Mutating an antibody Fv against a LuxR-type helix-turn-helix protein

The target is the HTH luxR-type domain-containing protein from a Dehalococcoidia bacterium.

Target sequence: MPASRYHELPPRLRPVLVELIKGQTNAEIASSCALTVHTIEKYVSDLLAFFQCRNRTELISRTLRGEFGDLTDFGEVSV

Starting antibody Fv, numbered sequentially along each chain: VH: QVQLTESGPGLVAPSQSLSITCTVSGFSLTDFGVHWVRQPPGKGLEWLVVIYAEGNTDYNSALKSRLSISKDNSKSQVFLKMNSLQTDDTAMYYCARWEGESYWGQGTTLTVSS VL: DIELTQSPATLSVTPGDSVSLSCRASQSVDFSIHWYQQKSHESPRLLIKYVSLLESGIPSRFSGSGSGTDFTLSINSVETEDFGMYFCQQSDDDSYTFGGGTKLEIK

This is the structural model for those sequences.
């Protein structure tokens, strides 16, 4: 089992990951996080680099399977 | 296999425009962004621009007035254009993918000389 | 733009030595620092991303540490294949800035 990767995740990316795994679009995430869609597109790119995922579908799936650690560290997110 | 391959004119006169193509294989441009980086001979790396999977871009602010980036997803090609070339634009030009695992092309040399 | 200052500019060592390379950012970049190696006539190769995350295929003698503005790449027991240029890069903002590099050379 890999150790939790969430401790090393830049704090600015954490709320974006939380919204992304809920299946939100970039526009919805931008609204929820009070950021521009442009910024969300950059942050999704950063998340794909950090977690070594090929696309957001892979990122969401592997996150929900617990491959990167215990997701409950982000609070109210259910898996 | 993931590959990125740059192709360009090699030699260009000052004041002309540059067009360099990055051809990618082993992944889709609808899934990954592509960056351009240059390296003058004997010097360090300078990031130029990115085009993200969904088509947004970010530019090196010092060069933004002379740079543009575009892509053709169906041809797996990314295009870098730079206007008003000067001799200090002489460099190796790389394209790279940094999402997922990191991959770089081998680079293509641009020489700006009369 | 965020500036990255690498030091020293050149580091001369004997194989087997352990070394540390410094990268300092002009403002906090949190954990968004990456380290590349470039050997003569080659493309850069990513070693470490996000301070301390080793890229696939990179030997474990490479490690990274730091946060905020001060970051270190460490090489435990330098091997002859490790000589070359080392660059840090930030991705905290939308400018993806590189540092000026440190040359690691044989003493």
């Amino acid at each position: 089992m890999p150790a939790s990767r969430y401790h090393e995740l830049p704090p600015r990316l954490r709320p974006v990951l939380v919204e992304l795994i809920k299946g939100q679009t970039n526009a919805e995430i931008a609204s929820s996080c009070a950021l521009t869609v442009h910024t969300i597109e950059k942050y999704v790119s950063d998340l794909l680099a950090f977690f070594q995922c090929r696309n957001r579908t892979e990122l969401i799936s592997r996150t929900l399977r617990g491959e990167f650690g215990d997701l409950t560290d982000f609070g109210e997110v259910s898996v | 296999q993931v590959q990125l391959t740059e192709s360009g004119p090699g030699l260009v006169a000052p004041s002309q425009s540059l067009s360099i193509t990055c051809t990618v294989s082993g992944f889709s441009l609808t899934d990954f962004g592509v960056h351009w980086v240059r390296q003058p001979p004997g010097k360090g790396l300078e990031w130029l621009v990115v085009i993200y999977a969904e088509g947004n871009t970010d530019y090196n602010s010092a060069l933004k007035s002379r740079l543009s980036i575009s892509k053709d997803n169906s041809k797996s090609q990314v295009f870098l254009k730079m206007n008003s070339l000067q001799t200090d634009d002489t460099a190796m030009y790389y394209c790279a993918r940094w999402e997922g695992e990191s991959y770089w092309g081998q680079g293509t040399t641009l020489t700006v000389s009369s | 733009d965020i500036e990255l200052t690498q030091s020293p500019a050149t580091l001369s060592v004997t194989p087997g030595d352990s070394v540390s390379l410094s990268c300092r950012a002009s403002q906090s970049v949190d954990f968004s620092i990456h380290w590349y190696q470039q050997k003569s006539h080659e493309s850069p190769r990513l070693l470490i991303k996000y301070v301390s995350l080793l890229e696939s295929g990179i030997p474990s003698r490479f490690s990274g540490s730091g946060s905020g503005t001060d970051f270190t790449l460490s090489i435990n027991s330098v091997e002859t294949e490790d000589f070359g240029m080392y660059f840090c890069q930030q991705s905290d903002d939308d400018s993806y800035t590189f540092g000026g590099g440190t040359k690691l050379e044989i003493k």

All structures and changes in binding described here are predicted by computation, and none has been measured.

What does light-chain V51D do to the starting design? Predicted binding becomes far weaker. V51, in CDR-L2, has no steady contact with the target, yet with aspartate there the antibody cannot be placed with confidence. The valine may support the shape of its loop in a way that a charged residue cannot. The starting design remains the parent, the design on which new mutations are made.

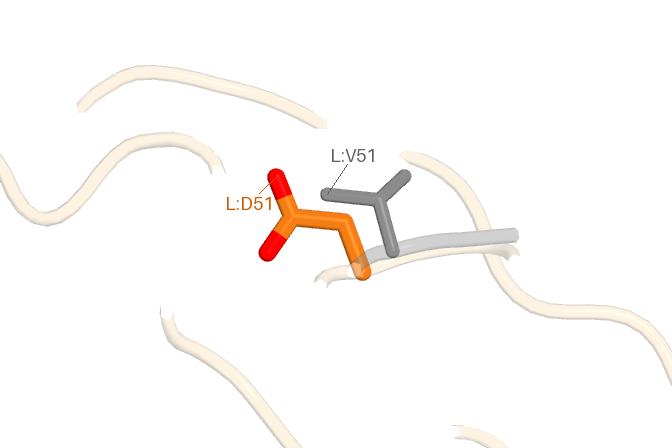
Light-chain V51D, with the old side chain gray and the new one orange; target residues, blue in the close-ups, are too distant to appear here. Each close-up shows one of several predicted models, with close polar atoms joined by dashes; a bond that most other predictions lack is treated as absent in the text.

How does heavy-chain N56F fare? Predicted binding is stronger, and this variant becomes the parent. In CDR-H2, N56 lies against target H38 and E41 and hydrogen-bonds to E41. Phenylalanine keeps both neighbors, makes a backbone hydrogen bond with E41 and also reaches target V37. A larger, nonpolar side chain probably covers this stretch of helix better.

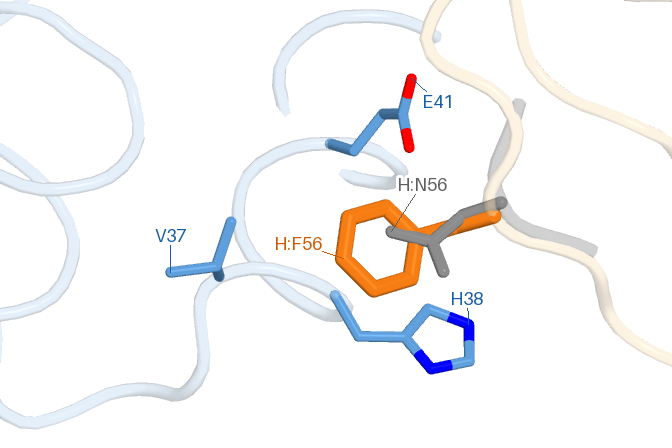
Heavy-chain N56F beside target V37, H38 and E41.

What follows from light-chain V29G? The variant is predicted to bind far more weakly than the parent. Neither residue at this CDR-L1 position steadily touches the target, but nearby contacts rearrange: light-chain D30 trades target P11 for a salt bridge with R12, and light-chain S91 loses its backbone hydrogen bond to that arginine. Glycine may loosen a loop that valine braces.

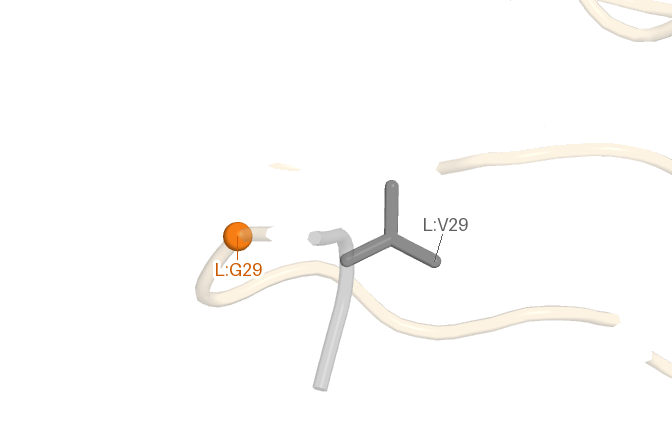
Light-chain V29G, with the old binder laid onto the new pose and no target residue near enough to draw.

What happens when heavy-chain D58N accompanies light-chain L53V/D92S? Predicted binding is much weaker. In the parent, these residues respectively hydrogen-bond to target H38, rest against target F50 and form a salt bridge with target R12. Serine cannot supply that charge and valine has a shorter reach, but the variant has no reliable pose, and no single mutation can be blamed.

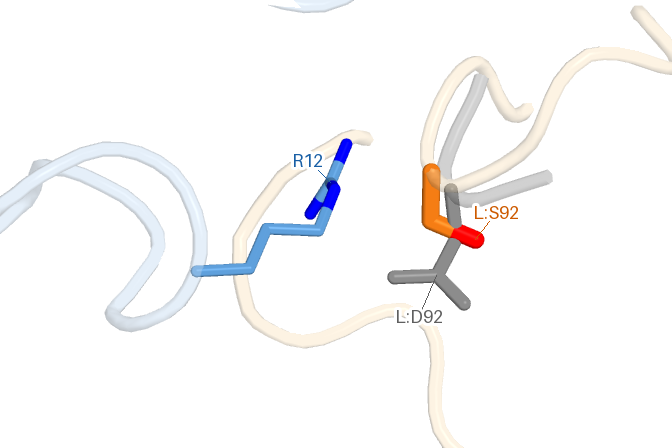
Light-chain D92S near target R12, with the variant laid onto the parent's pose.

How does the parent respond to light-chain Y50I/S52A? Its predicted binding weakens sharply. Light-chain Y50 sits against target P10 and F50 and hydrogen-bonds to the backbone of D46, while light-chain S52 hydrogen-bonds to target E8. The mutations remove both hydroxyls and the aromatic ring, which may be why no dependable arrangement of the complex emerges.

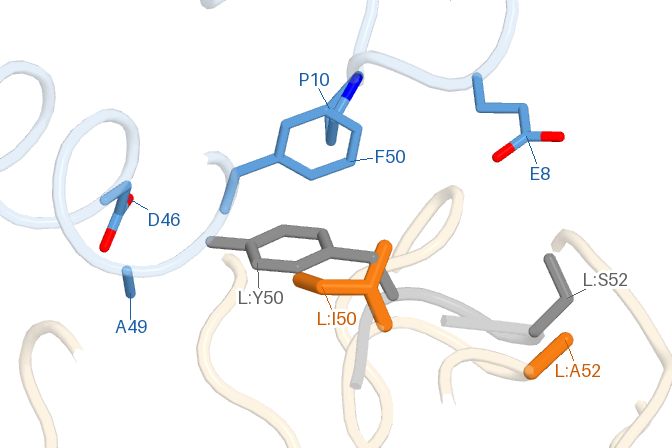
Light-chain Y50I/S52A with target E8, P10, D46, A49 and F50.

And light-chain S32R/K49N/Y50H? Computed binding is far weaker. Besides replacing the tyrosine, this variant changes S32, which hydrogen-bonds to target R12, and framework K49, which bonds to the backbone of target A49 and touches Q52. An arginine placed near target R12 could be repelled, though the new pose is too uncertain to show it.

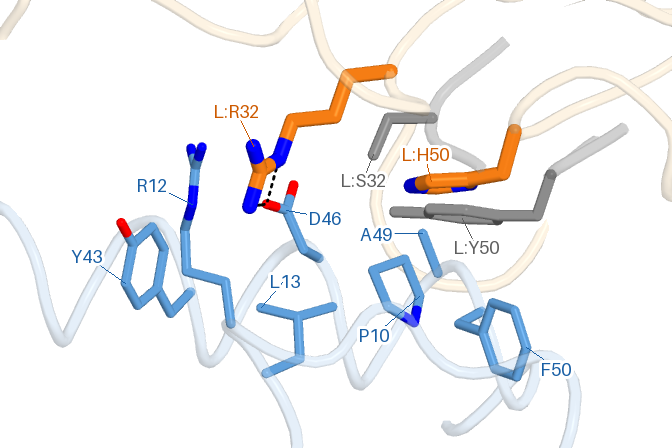
Light-chain Y50H and S32R among target residues including P10, R12, D46 and F50.

What is the effect of light-chain F31N/S52K? The pair gives stronger predicted binding and is carried into the new parent. F31 lies against target E8 and P10, whereas N31 has no steady contact. K52 turns serine's hydrogen bond with target E8 into a salt bridge and packs against it as well. Light-chain D30 also gains contacts with target P10 and R12, including a salt bridge to the arginine. Better charge pairing is a plausible cause, although neither mutation is tested alone.

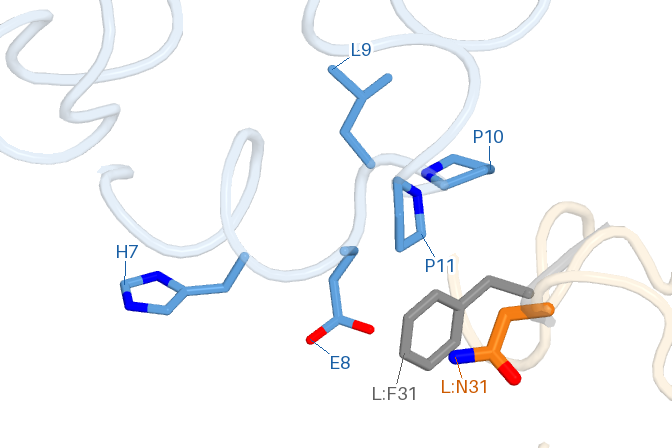
Light-chain F31N beside the target stretch from H7 to P11.

Where does heavy-chain D31N/Y52T/A53Q lead? It leads to far weaker predicted binding. Heavy-chain Y52 spans target E41, K42 and S45, while threonine reaches only E41, albeit with a hydrogen bond. The new N31 and Q53 offer little contact, and heavy-chain T57 loses its backbone hydrogen bond to target H38. Loss of the broad ring across the helix may account for part of the drop.

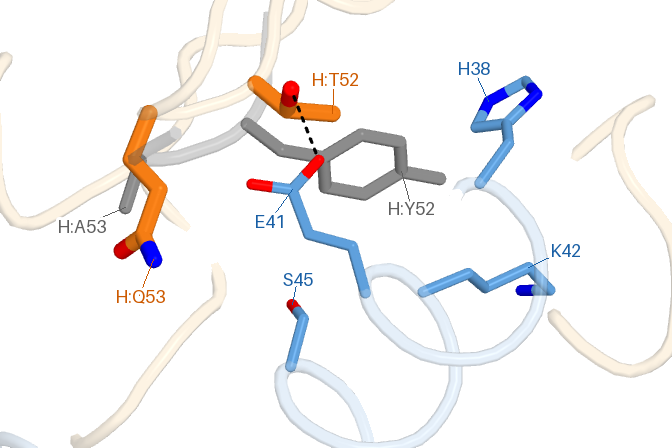
Heavy-chain Y52T/A53Q with target H38, E41, K42 and S45.

How does heavy-chain F32Y/E99N compare with the parent? Its predicted binding is weaker. Tyrosine rests against target R54 just as phenylalanine does. The clearer change is in CDR-H3, where E99 touches and hydrogen-bonds to target S45, but the shorter N99 lies against target L48 and A49 instead. Those nonpolar neighbors may be a poor exchange for a hydrogen bond, though the tyrosine could also contribute.

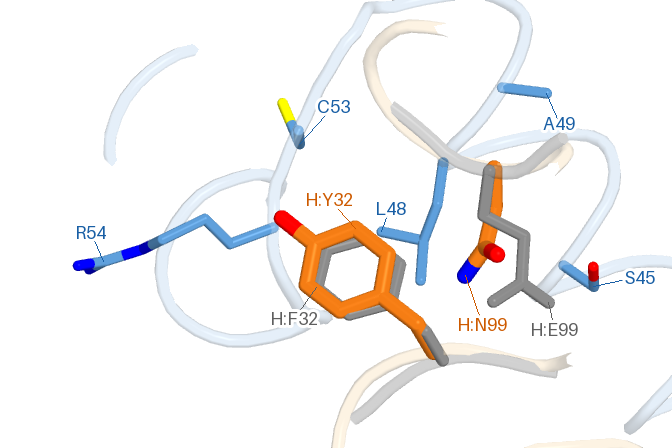
Heavy-chain F32Y/E99N with target S45, L48, A49, C53 and R54.

What comes of heavy-chain F56Y/E99Q together with light-chain S91D? Binding is predicted to be much weaker. Y56 keeps phenylalanine's neighbors, but Q99 lacks the hydrogen bond to target S45, and heavy-chain G100 loses its backbone pairing with target L48. Light-chain D91 retains its backbone hydrogen bonds while bringing a negative charge close to target D46. Both that repulsion and the looser hold of CDR-H3 could matter.

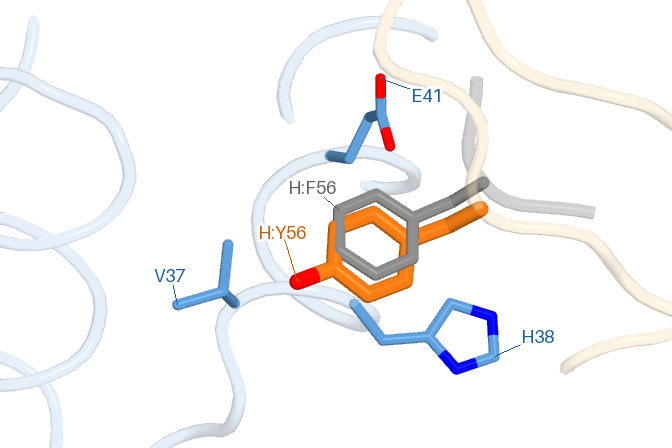
Heavy-chain F56Y next to target V37, H38 and E41.

What about heavy-chain F56M alone? Predicted binding is about the same, so the parent keeps phenylalanine. Methionine lies against target H38 and E41, with a backbone hydrogen bond to E41, but misses V37. This suggests that nonpolar bulk over H38 and E41 counts for more than an aromatic ring or the V37 contact, although hydrogen bonds gained elsewhere may compensate.

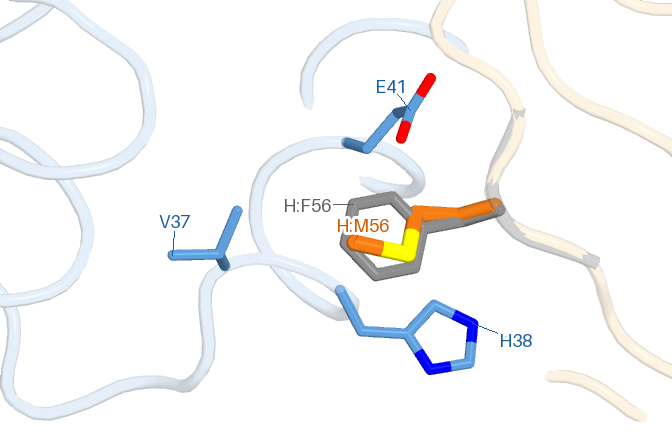
Heavy-chain F56M with target V37, H38 and E41.

What does light-chain Y50N change? It makes predicted binding far weaker. Asparagine keeps none of tyrosine's contacts with target P10, D46 and F50. The pose shifts, and light-chain D30 lets go of target P10 and R12. This single mutation points to the tyrosine as an anchor, in keeping with the earlier variants that carry isoleucine or histidine there.

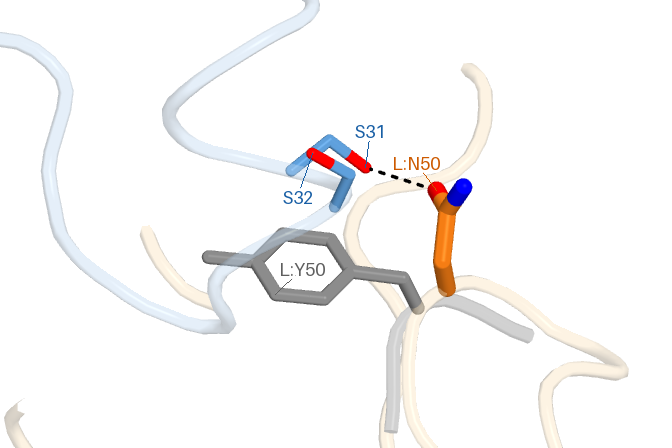
Light-chain Y50N with target S31 and S32, the old binder laid onto the new pose.

How does heavy-chain E54Y/F56T/G100S turn out? Modelled binding is weaker. Y54 removes a negative charge near target E41 and hydrogen-bonds to target R56, which looks helpful. However, T56 touches only target H38, and S100 rests against target Q52 in place of glycine's backbone bond to L48. These losses probably outweigh any gain at heavy-chain position 54.

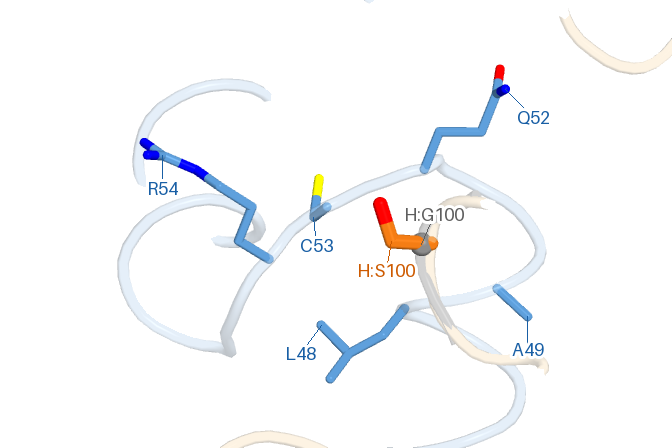
Heavy-chain G100S with target L48, A49, Q52, C53 and R54.

What results from light-chain S91A? Predicted binding is weaker than the parent's. Alanine preserves the backbone hydrogen bonds to target R12 and K42, and light-chain D93 even gains one to K42. The contacts do not explain this result.

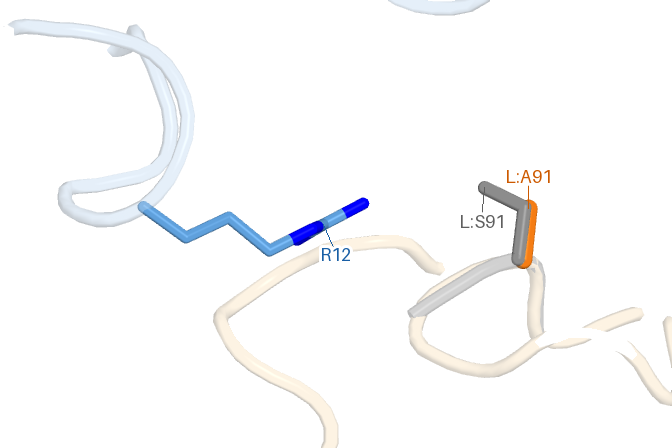
Light-chain S91A beside target R12.

What if heavy-chain Y52R is combined with light-chain L53F/D92K? Predicted binding is essentially unchanged, and the parent stays. Arginine keeps tyrosine's contacts with target E41 and K42 but not S45. Light-chain K92 still touches target R12 but cannot form aspartate's salt bridge. Meanwhile, light-chain F53 reaches target R5 and E8 in addition to leucine's partner, F50. Gains and losses may cancel, so the individual mutations need not be neutral.

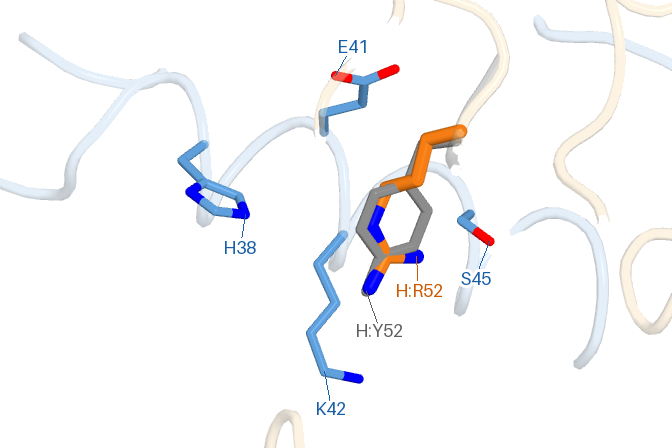
Heavy-chain Y52R with target H38, E41, K42 and S45.

How do heavy-chain Y52H and light-chain E55Q fare together? The computed binding is weaker. Histidine only grazes target S45, where tyrosine covers E41, K42 and S45. Glutamine likewise makes only faint contact with target Q52, to which glutamate hydrogen-bonds. Both mutations look conservative, yet each gives up an interaction, and either could be responsible.

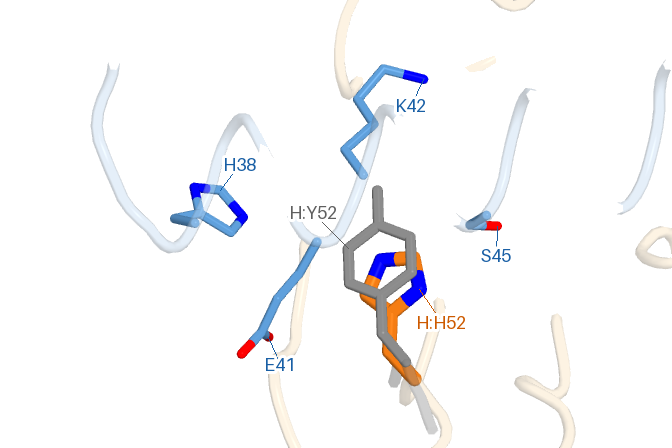
Heavy-chain Y52H near target H38, E41, K42 and S45.

What do heavy-chain F32E and light-chain S91E do? They leave predicted binding far weaker, with no trustworthy pose. In the parent, F32 lies against target R54, and S91 makes backbone hydrogen bonds with target R12 and K42. Glutamates might seem suited to these positive partners, but target D46 is also close to light-chain position 91. Repulsion is one possible cause, as with S91D.

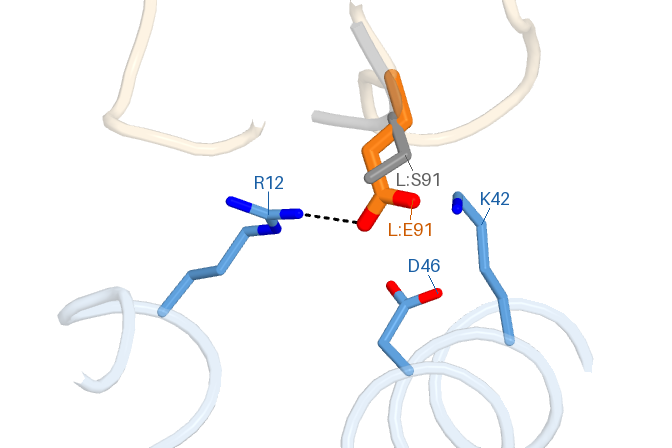
Light-chain S91E with target R12, K42 and D46.

What happens with heavy-chain F32L and light-chain S32N/L53F? Predicted binding is stronger, and all three mutations are kept. Leucine maintains the contact with target R54. Light-chain N32 only brushes target P10 and R12, giving up serine's hydrogen bond, and light-chain D30 loses contacts too. Light-chain F53 again spreads across target R5, E8 and F50, while heavy-chain D31 and E99 gain contacts with target N55 and L48, respectively. The wider reach of F53 is a plausible contributor, but no variant isolates it.

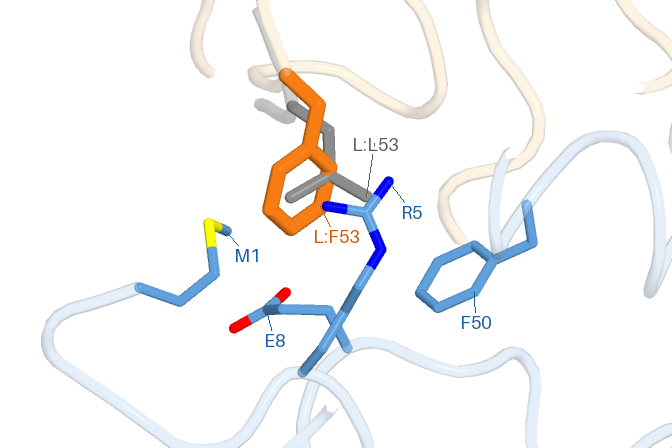
Light-chain L53F with target M1, R5, E8 and F50.

This last variant is the best overall. It carries heavy-chain F32L/N56F and light-chain F31N/S32N/S52K/L53F, its interface is modelled with confidence, and its predicted binding is far stronger than that of the starting design.

Final design: VH: QVQLTESGPGLVAPSQSLSITCTVSGFSLTDLGVHWVRQPPGKGLEWLVVIYAEGFTDYNSALKSRLSISKDNSKSQVFLKMNSLQTDDTAMYYCARWEGESYWGQGTTLTVSS VL: DIELTQSPATLSVTPGDSVSLSCRASQSVDNNIHWYQQKSHESPRLLIKYVKFLESGIPSRFSGSGSGTDFTLSINSVETEDFGMYFCQQSDDDSYTFGGGTKLEIK

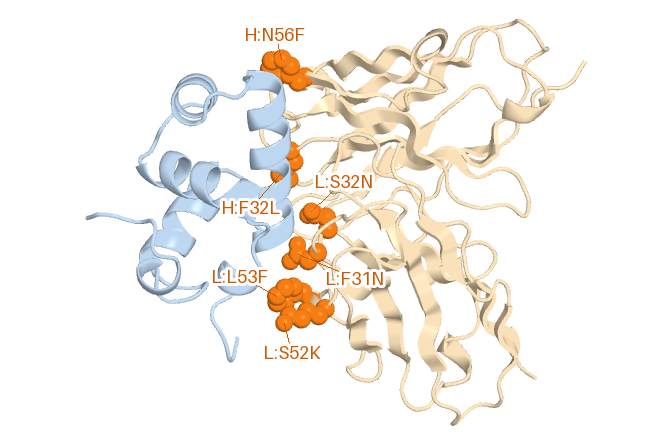
The whole final complex, with the target pale blue, the binder pale orange and the side chains that differ from the start shown as orange spheres.

What, then, does this target want from a binder? Along its helical surface from V37 to S45, the predictions favor broad side chains from CDR-H2. Heavy-chain position 56 does best with a large nonpolar residue, either phenylalanine or methionine. Tyrosine gives the widest coverage at heavy-chain position 52, with arginine tolerated in one combination. In CDR-H3, the favored designs keep E99 for its hydrogen bond to target S45 and G100 for backbone pairing with target L48 and C53. Leucine or phenylalanine at heavy-chain position 32 supplies packing against target R54.

On the light chain, the predictions favor keeping Y50 against target P10, F50 and the backbone of D46. Beside it, they support a lysine at position 52 to pair with target E8 and a phenylalanine at position 53 to cover target R5, E8 and F50, although the evidence for both comes from combined mutations. The best design also retains light-chain D92 opposite target R12, with light-chain S91 and Y96 hydrogen-bonding to target K42.

The predictions disfavor smaller residues in place of light-chain Y50 or heavy-chain Y52, and every tested replacement of light-chain S91, especially in the variants that put an acid there, near target D46. They also warn against glycine at light-chain V29 and aspartate at light-chain V51. Neither valine steadily touches the target, but both probably support the loops that do.